# Mutating a minibinder against a RES domain-containing protein

The target is a RES domain-containing protein from Gemmatimonadota, or possibly one domain of it: MRVWRLATSLHPPLTGEGAALRGGRWNSIGLSVVYASTHLSLALVELLVHLDSLDLPRNLVACAVEFPNASLEKLEPNDLPGGWRDDLRVTRAIGDEWIESERSLALAVPSVIVPQEANVLLNPAHVRFAQVQVLSQESFQLDPRLLANPTPD

The starting design is an 81-residue minibinder: MSSAERAMEYAERMIKELREEAAKVDLPPEARELLEKQFQKILNIEEIDDLAEYFKQLRRLASRYGLQDALGIFFIDSIPF

In silico complex, binder last:
């Protein structure tokens, strides 16, 4: 299976340490996990909705990441408790349990931004993480129109 | 080891690396004081949930003085999806 991650060329793309530092929708602070998306355009949208001008990534690269299809566990929206979209405690509890259990290499989770598509979590601590391959790392130029807002603040 | 303890381990490593990078640069004394004050806020944190905000403040300081590349291990491109 191929998934996409927007990362920086300055550091290895698969450590999951940025997620451990900040926490994410699907992980609490202190748990390493790699966030990827089923489409590069989804990865871009996910980046854009969380961008702060002080947090703008430098030397963006688009990483194509591949792992065996049989290693993917799927979490469907109907498998989630009601209200999961609005409660990070729910999604973090689910993600933390998955990370700590090490029961699968990869977990497809629903995107809150594009509900028809999925994000994919990869667990760096999983025994089969060595099967994860970076197929390509290509420079990604963020179109300035995605950031520019000529309206005065 | 708890999640809070793991987060502090990552924080301590990042502070060590940033101190090492700051030692290589001729920073104004004011900048060194501000950085060390922010390091101590993180190292003596009372509420782990404040960690993300304190790191945001540290990133702003590092960026102001050209030290943003030292934060690369903890680069924020791991955005919470």
């Amino acid at each position: 299976m191929r998934v996409w991650r927007l990362a920086t060329s300055l550091h290895p793309p698969l450590t999951g340490e940025g997620a451990a530092l900040r926490g994410g929708r699907w992980n609490s602070i202190g748990l390493s996990v790699v966030y990827a998306s089923t489409h590069l355009s989804l990865a871009l949208v996910e980046l854009l909705v969380h961008l702060d001008s002080l947090d703008l990534p430098r030397n963006l690269v688009a990483c194509a990441v591949e792992f065996p299809n049989a290693s993917l566990e799927k979490l469907e929206p109907n498998d989630l408790p009601g209200g999961w979209r609005d409660d990070l405690r729910v999604t973090r509890a689910i993600g933390d349990e998955w990370i700590e259990s090490e029961r699968s290499l990869a977990l497809a989770v629903p995107s809150v931004i594009v509900p028809q598509e999925a994000n994919v979590l990869l667990n760096p601590a999983h025994v089969r993480f060595a099967q994860v391959q970076v197929l390509s790392q290509e420079s990604f130029q963020l179109d300035p129109r995605l950031l520019a807002n000529p309206t005065p603040d | 080891m708890s999640s809070a303890e793991r987060a502090m381990e990552y924080a301590e490593r990042m502070i060590k690396e940033l101190r090492e990078e700051a030692a290589k640069v001729d920073l104004p004394p004011e900048a060194r004081e501000l950085l060390e004050k922010q390091f101590q806020k993180i190292l003596n944190i009372e509420e782990i949930d404040d960690l993300a905000e304190y790191f945001k403040q540290l990133r702003r300081l590092a960026s102001r003085y050209g030290l943003q590349d030292a934060l690369g291990i903890f680069f924020i491109d791991s955005i919470p999806f």

## The site

On the target, the site takes in the stretch from Glu17 to Ser32, the helix bearing Glu46, Leu47 and His50, the loop from Asp52 to Asn59, and nearby strands. The binder meets it with helices 1, 3 and 4 and a C-terminal tail. All structures here are generated by a model, and all binding effects are predicted from them, not measured.

Each step mutates the parent, meaning the best design so far. Residues belong to the binder unless assigned to the target.

## The tail and its neighbouring helices

Introduced into the starting design, asparagine in place of Arg60, valine in place of Ile76 and glutamate in place of Pro80 produce no net change in predicted binding. Val76 reaches target His11, and Glu80 lies against target Gly18, Ala19 and Tyr35. The backbone hydrogen bond from position 80 to target His50 disappears, as does Phe75's contact with target Pro57, so gains and losses may cancel.

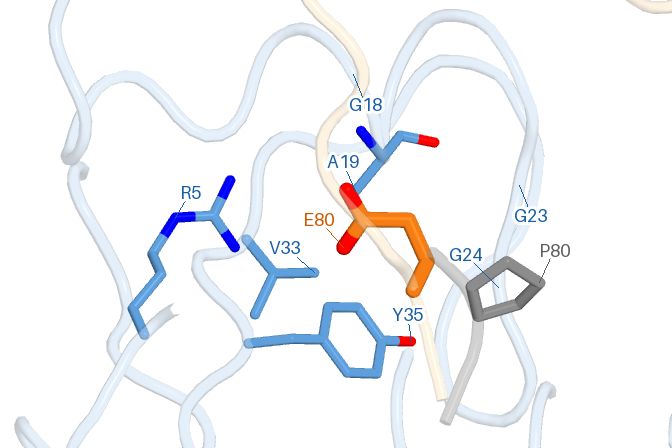
Glutamate in place of Pro80 near target Gly18, Ala19 and Tyr35, with the old side chain gray, the new one orange and target residues blue. The close-ups each come from a single predicted structure, whose polar contacts are dashed; the description keeps to bonds found in a majority of the models.

With serine in place of Tyr10, histidine in place of Ser78 and leucine in place of Phe81, the interaction is expected to be unaffected. The pose shifts, and position 10 exchanges target Glu17, Ala20 and Ser32 for Leu21. Leu81, still hydrophobic, keeps most of the phenylalanine's contacts.

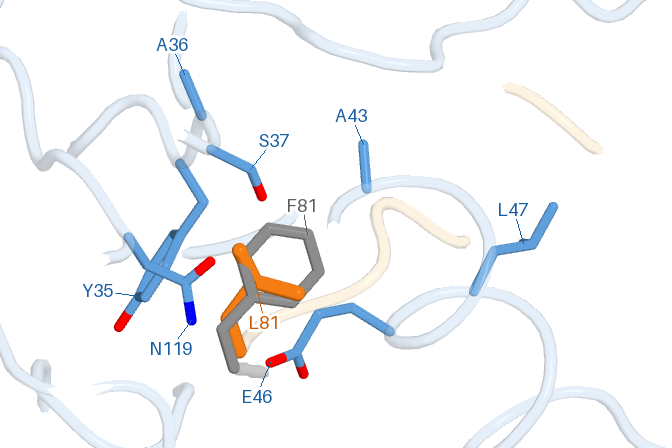
Leucine in place of Phe81, with target Tyr35, Glu46 and Asn119.

The variant with asparagine in place of Ala7 and methionine in place of Phe75 is predicted to bind less strongly. The original residues rest on target Ile29 and Pro57 respectively, but the variant has no reliable pose to explain the loss.

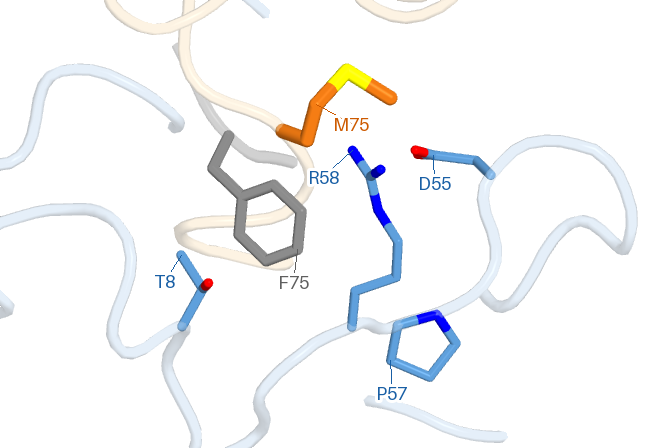
Methionine in place of Phe75, near target Pro57.

When proline in place of both Phe75 and Asp77 is modelled with histidine in place of Phe81, the complex is destabilized. Its pose is uncertain. Prolines may distort helix 4, and Pro77 cannot replace the aspartate's salt bridge to target Arg5.

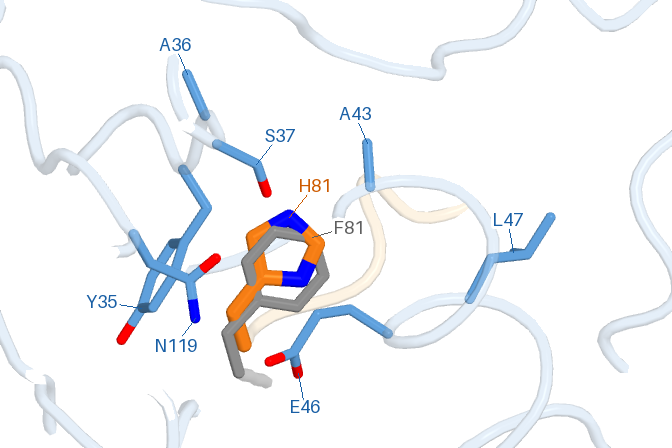
Histidine in place of Phe81, with target Tyr35 and Glu46.

Asparagine in place of Ile73 and glutamate in place of Ser78 produce no net change in computed binding. Position 73 gives up its backbone hydrogen bond to target His11, while position 78 leaves target Gly18 and gains one to Arg22, perhaps an even trade.

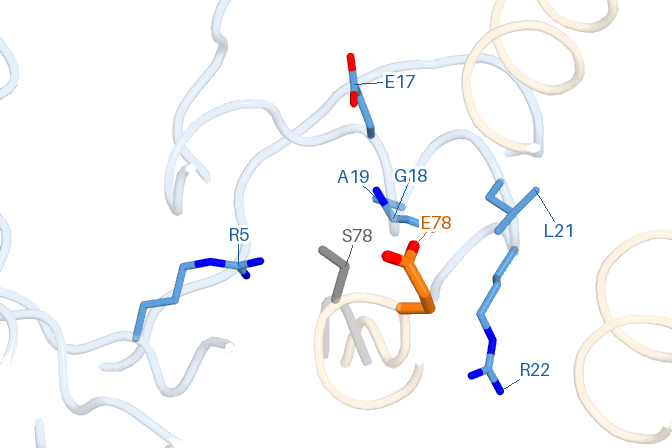
Glutamate in place of Ser78, beside target Gly18 and Arg22.

With aspartate in place of both Phe55 and Phe81, and isoleucine in place of Arg59, the predicted interaction is unaffected. The aspartates form salt bridges to target Arg22 and Arg25 respectively. Ile59 removes a positive charge near target Arg22, but also a salt bridge to target Asp55. Better charge pairing may offset the lost aromatic packing. The starting design remains the parent.

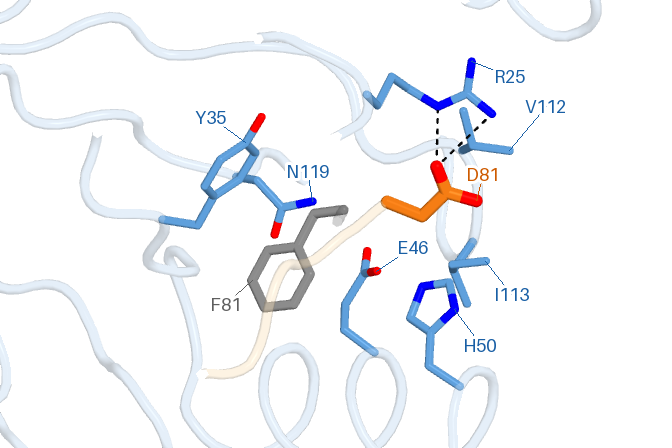
Aspartate in place of Phe81, with target Arg25, Glu46 and Ile113.

## Helix 4 and the adjoining helix 3

The variant with aspartate in place of Gly72 and leucine in place of Phe74 is predicted to bind more strongly, and becomes the parent. Neither old residue has a steady contact, nor does Leu74. Asp72, however, sits against target Pro57 and hydrogen-bonds to the backbone of Arg58 and Asn59 and to the Asn59 side chain. Gln68 and Asp69 also engage this target loop. A carboxylate suits exposed backbone amides, making Asp72 the likelier contributor, though it is not tested alone.

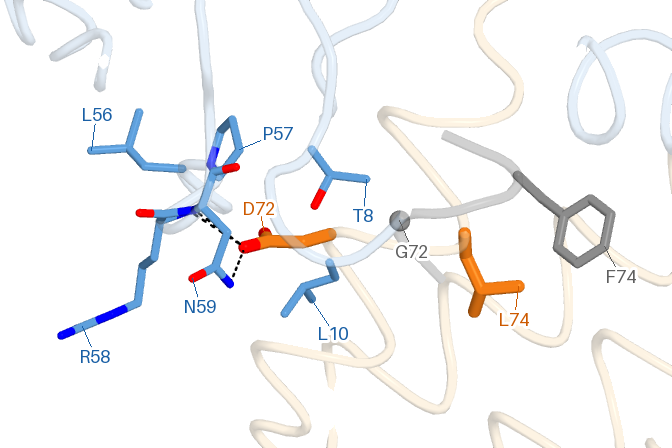
Aspartate in place of Gly72 and leucine in place of Phe74, with target Pro57, Arg58 and Asn59, the old binder being laid onto the new pose.

When valine in place of Ser63 and asparagine in place of Ser78 are modelled, the complex is about as stable. The serines' hydrogen bonds to target Asp55 and Arg22 give way to packing on target Leu54 and Arg22, suggesting that neither bond is essential.

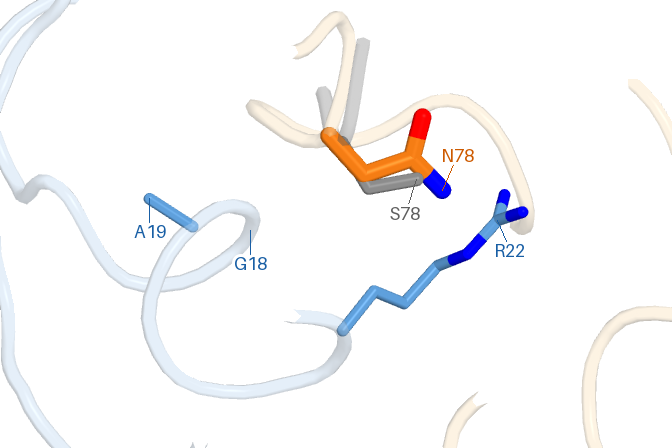
Asparagine in place of Ser78, beside target Arg22.

Lysine in place of Ala52 and threonine in place of Ile73 produce a predicted loss in binding. No dependable pose emerges. Ala52 adjoins target Arg22, which could repel a lysine, and threonine offers less nonpolar surface to target Leu10 and His11.

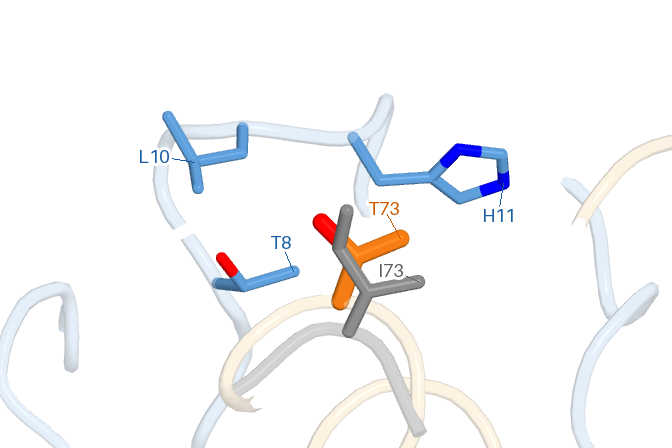
Threonine in place of Ile73, near target Leu10 and His11.

## Helix 1 and the helix 4 face

With lysine in place of Tyr10 and alanine in place of Leu71, the interaction is predicted to be strongly favoured, and this variant becomes the parent. Lys10 still lies on target Glu17 and Ala20 but lacks the hydrogen bond to Ser32. Position 71 loses only a glancing contact with target Asp55. The contacts do not explain so large a gain.

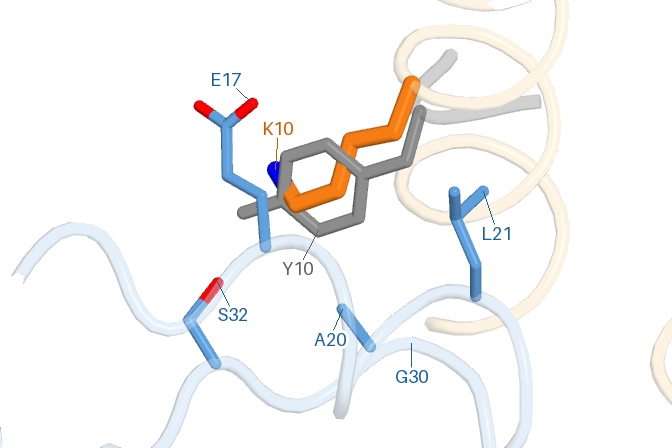
Lysine in place of Tyr10, with target Glu17, Ala20 and Ser32.

The variant with glutamate in place of Arg13, tyrosine in place of Gln68 and phenylalanine in place of Ile73 is expected to bind less strongly. Glu13 turns a salt bridge with target Glu17 into a meeting of like charges, a plausible cause. Tyr68 moves its hydrogen bond from the target's Leu56 backbone to Arg58, and Phe73 loses touch with target Leu10.

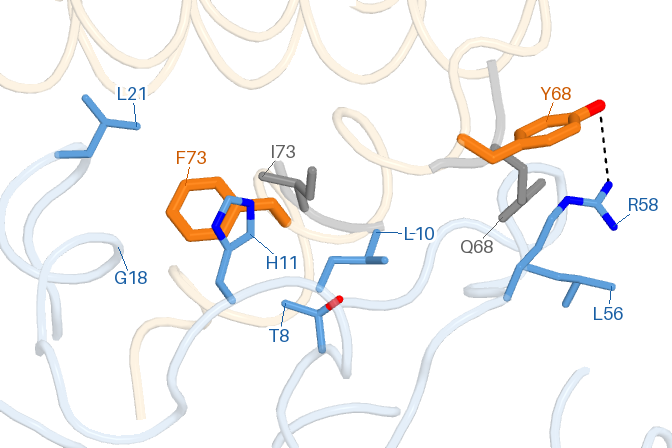
Phenylalanine in place of Ile73 and tyrosine in place of Gln68, with target Leu10, His11 and Arg58.

When arginine in place of Phe55 and methionine in place of Phe81 are modelled, the complex is greatly destabilized and cannot be placed reliably. Phe55 covers target Leu21, beside Arg22. An arginine there could be repelled where the earlier aspartate formed a salt bridge, although Met81 may share responsibility.

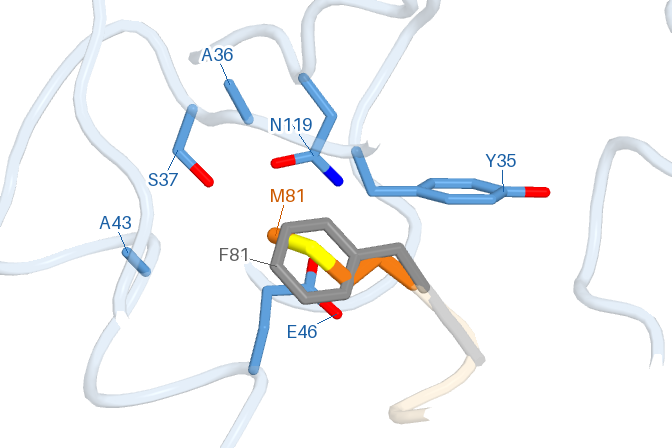
Methionine in place of Phe81, with target Tyr35, Glu46 and Asn119.

Leucine in place of Ile73, methionine in place of Phe75 and glutamate in place of Asp77 produce a loss in computed binding. Met75 keeps target Leu51 and Pro57 but no longer reaches Leu47 or His50, and Leu73 releases target Leu10. Glu77 trades a hydrogen bond to target His11 for a salt bridge to Arg5, apparently too little compensation for the thinner packing.

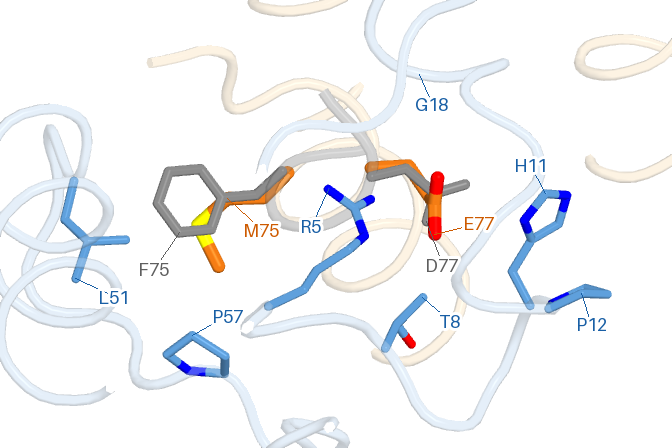
Glutamate in place of Asp77 and methionine in place of Phe75, with target Arg5, His11, Leu51 and Pro57.

With glutamate in place of Ser3 and arginine in place of Lys10, the predicted interaction is strongly disfavoured. Arg10 adds a salt bridge to target Glu17 and hydrogen bonds to Gly30 and Ser32. Glu3, however, loses the serine's bond to the target's Ile29 backbone and approaches target Glu100. That repulsion may outweigh the additions, but the mutations are not separated.

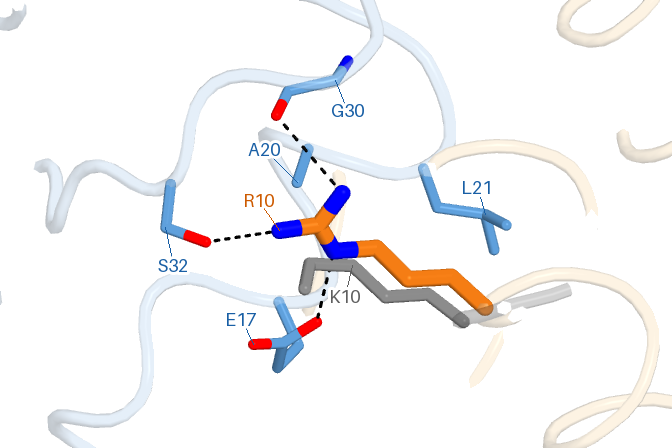
Arginine in place of Lys10, with target Glu17, Gly30 and Ser32.

## The Pro57 loop of the target and the surrounding contacts

The variant with tyrosine in place of Gln68 and glycine in place of Asp72 is predicted to bind far less strongly. Tyr68 lies on target Arg58 without bonding to the Leu56 backbone, and Gly72 makes none of the aspartate's contacts. Both changes strip hydrogen bonds from the same loop.

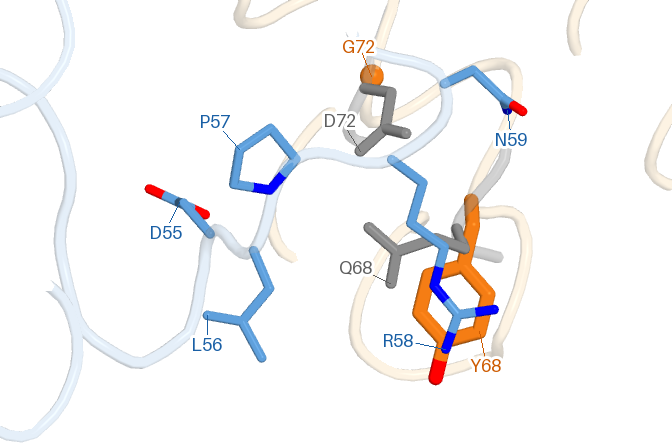
Glycine in place of Asp72 and tyrosine in place of Gln68, along target Leu56 to Asn59.

When threonine in place of Asp72 and valine in place of Ile76 are modelled, the complex is destabilized. Thr72 keeps the bond to the target's Arg58 backbone but not those to Asn59, and both new residues miss target Pro57. A hydroxyl seems only a partial substitute for the carboxylate, though the shorter valine may also matter.

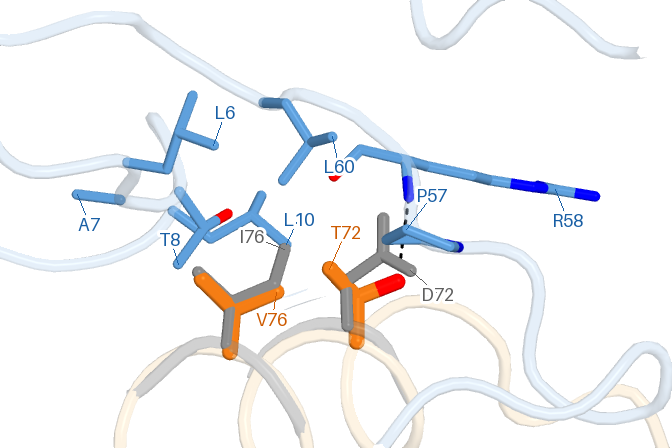
Valine in place of Ile76 and threonine in place of Asp72, with target Pro57, Arg58 and Leu60.

Tyrosine in place of Lys10, glutamine in place of Glu21 and tyrosine in place of Gln68 produce a predicted gain in binding, giving a new parent. Tyr10 restores the hydrogen bond to target Ser32, Tyr68 rests on target Arg58, and position 21 stays clear of the target. No mutation can be credited alone. In hindsight, the result suggests that Ala71 mattered more than Lys10, and that losing Asp72 cost more than introducing Tyr68.

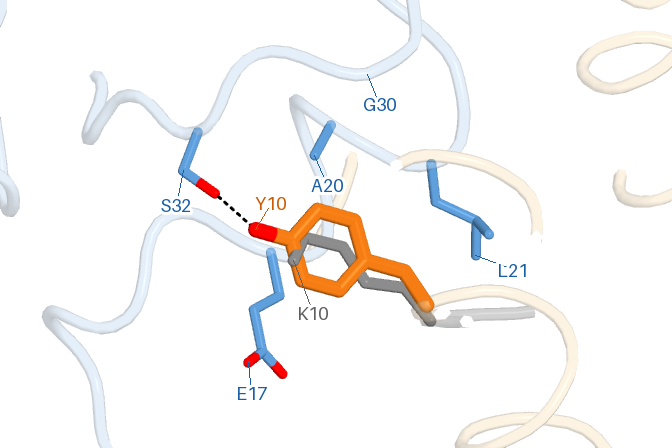
Tyrosine in place of Lys10, with target Glu17, Ala20 and Ser32.

With valine in place of Ser63 and glutamine in place of Phe81, the interaction is expected to be disfavoured. Val63 cannot hydrogen-bond to target Asp55, but was tolerated earlier. Suspicion therefore falls on Gln81, which loses target Ala36 and Asn119 and, unlike aspartate, forms no salt bridge to Arg25.

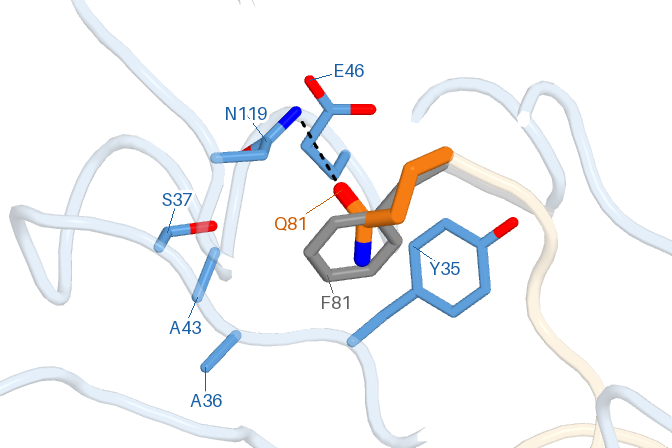
Glutamine in place of Phe81, with target Tyr35, Ala36 and Asn119.

The variant with proline in place of Ser78 and glycine in place of Pro80 is predicted to bind about as strongly, so the parent stands. Pro78 touches target Arg22 without the serine's hydrogen bond. Gly80 leaves target His50 and takes over from Phe81 in bonding to target Arg25, which may preserve the tail's hold.

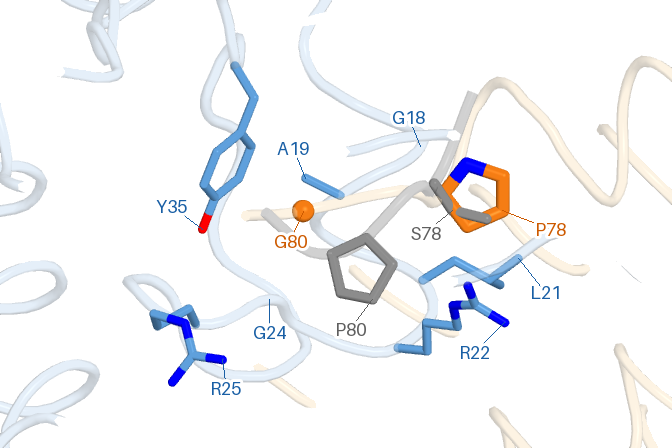
Proline in place of Ser78 and glycine in place of Pro80, near target Arg22 and Arg25.

## What the target asks of a binder

The best design carries Gln21, Tyr68, Ala71, Asp72 and Leu74, with its original Tyr10 restored. Its interface is modelled with confidence, and it is predicted to bind far more strongly than the start.

Its sequence is: MSSAERAMEYAERMIKELREQAAKVDLPPEARELLEKQFQKILNIEEIDDLAEYFKQLRRLASRYGLYDAADILFIDSIPF

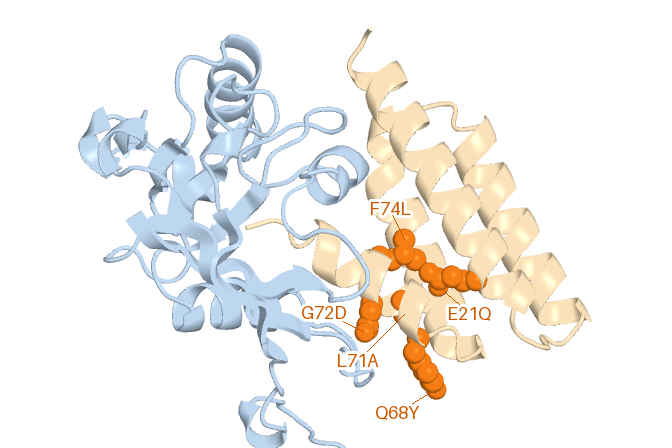
The final complex, with the target pale blue, the binder pale orange and side chains that differ from the start as orange spheres.

The predictions favour a helix 4 that joins polar anchoring to hydrophobic packing, although every inference rests on combined mutations. The clearest preference is for aspartate at 72, bonding to target Arg58 and Asn59. Beside it, they favour a small residue at 71, isoleucine at 73 against target Leu10 and His11, phenylalanine at 75 against target Leu47, His50, Leu51 and Pro57, and isoleucine at 76 against target Ala7, Thr8, Pro57 and Leu60.

Elsewhere, the favoured design has Tyr10 reaching target Ser32, Arg13 paired with target Glu17, Phe55 over target Leu21, and Phe81 against target Tyr35 and Glu46. Leucine or aspartate at 81 is tolerated in early combinations, and positions 78 and 80 accept varied side chains.

The predictions argue against acidic residues at 3 and 13, which approach target glutamates, and basic residues at 52 and 55, near target Arg22. They also discourage prolines at 75 and 77, and giving up either the ring at 75 or the carboxylate at 72.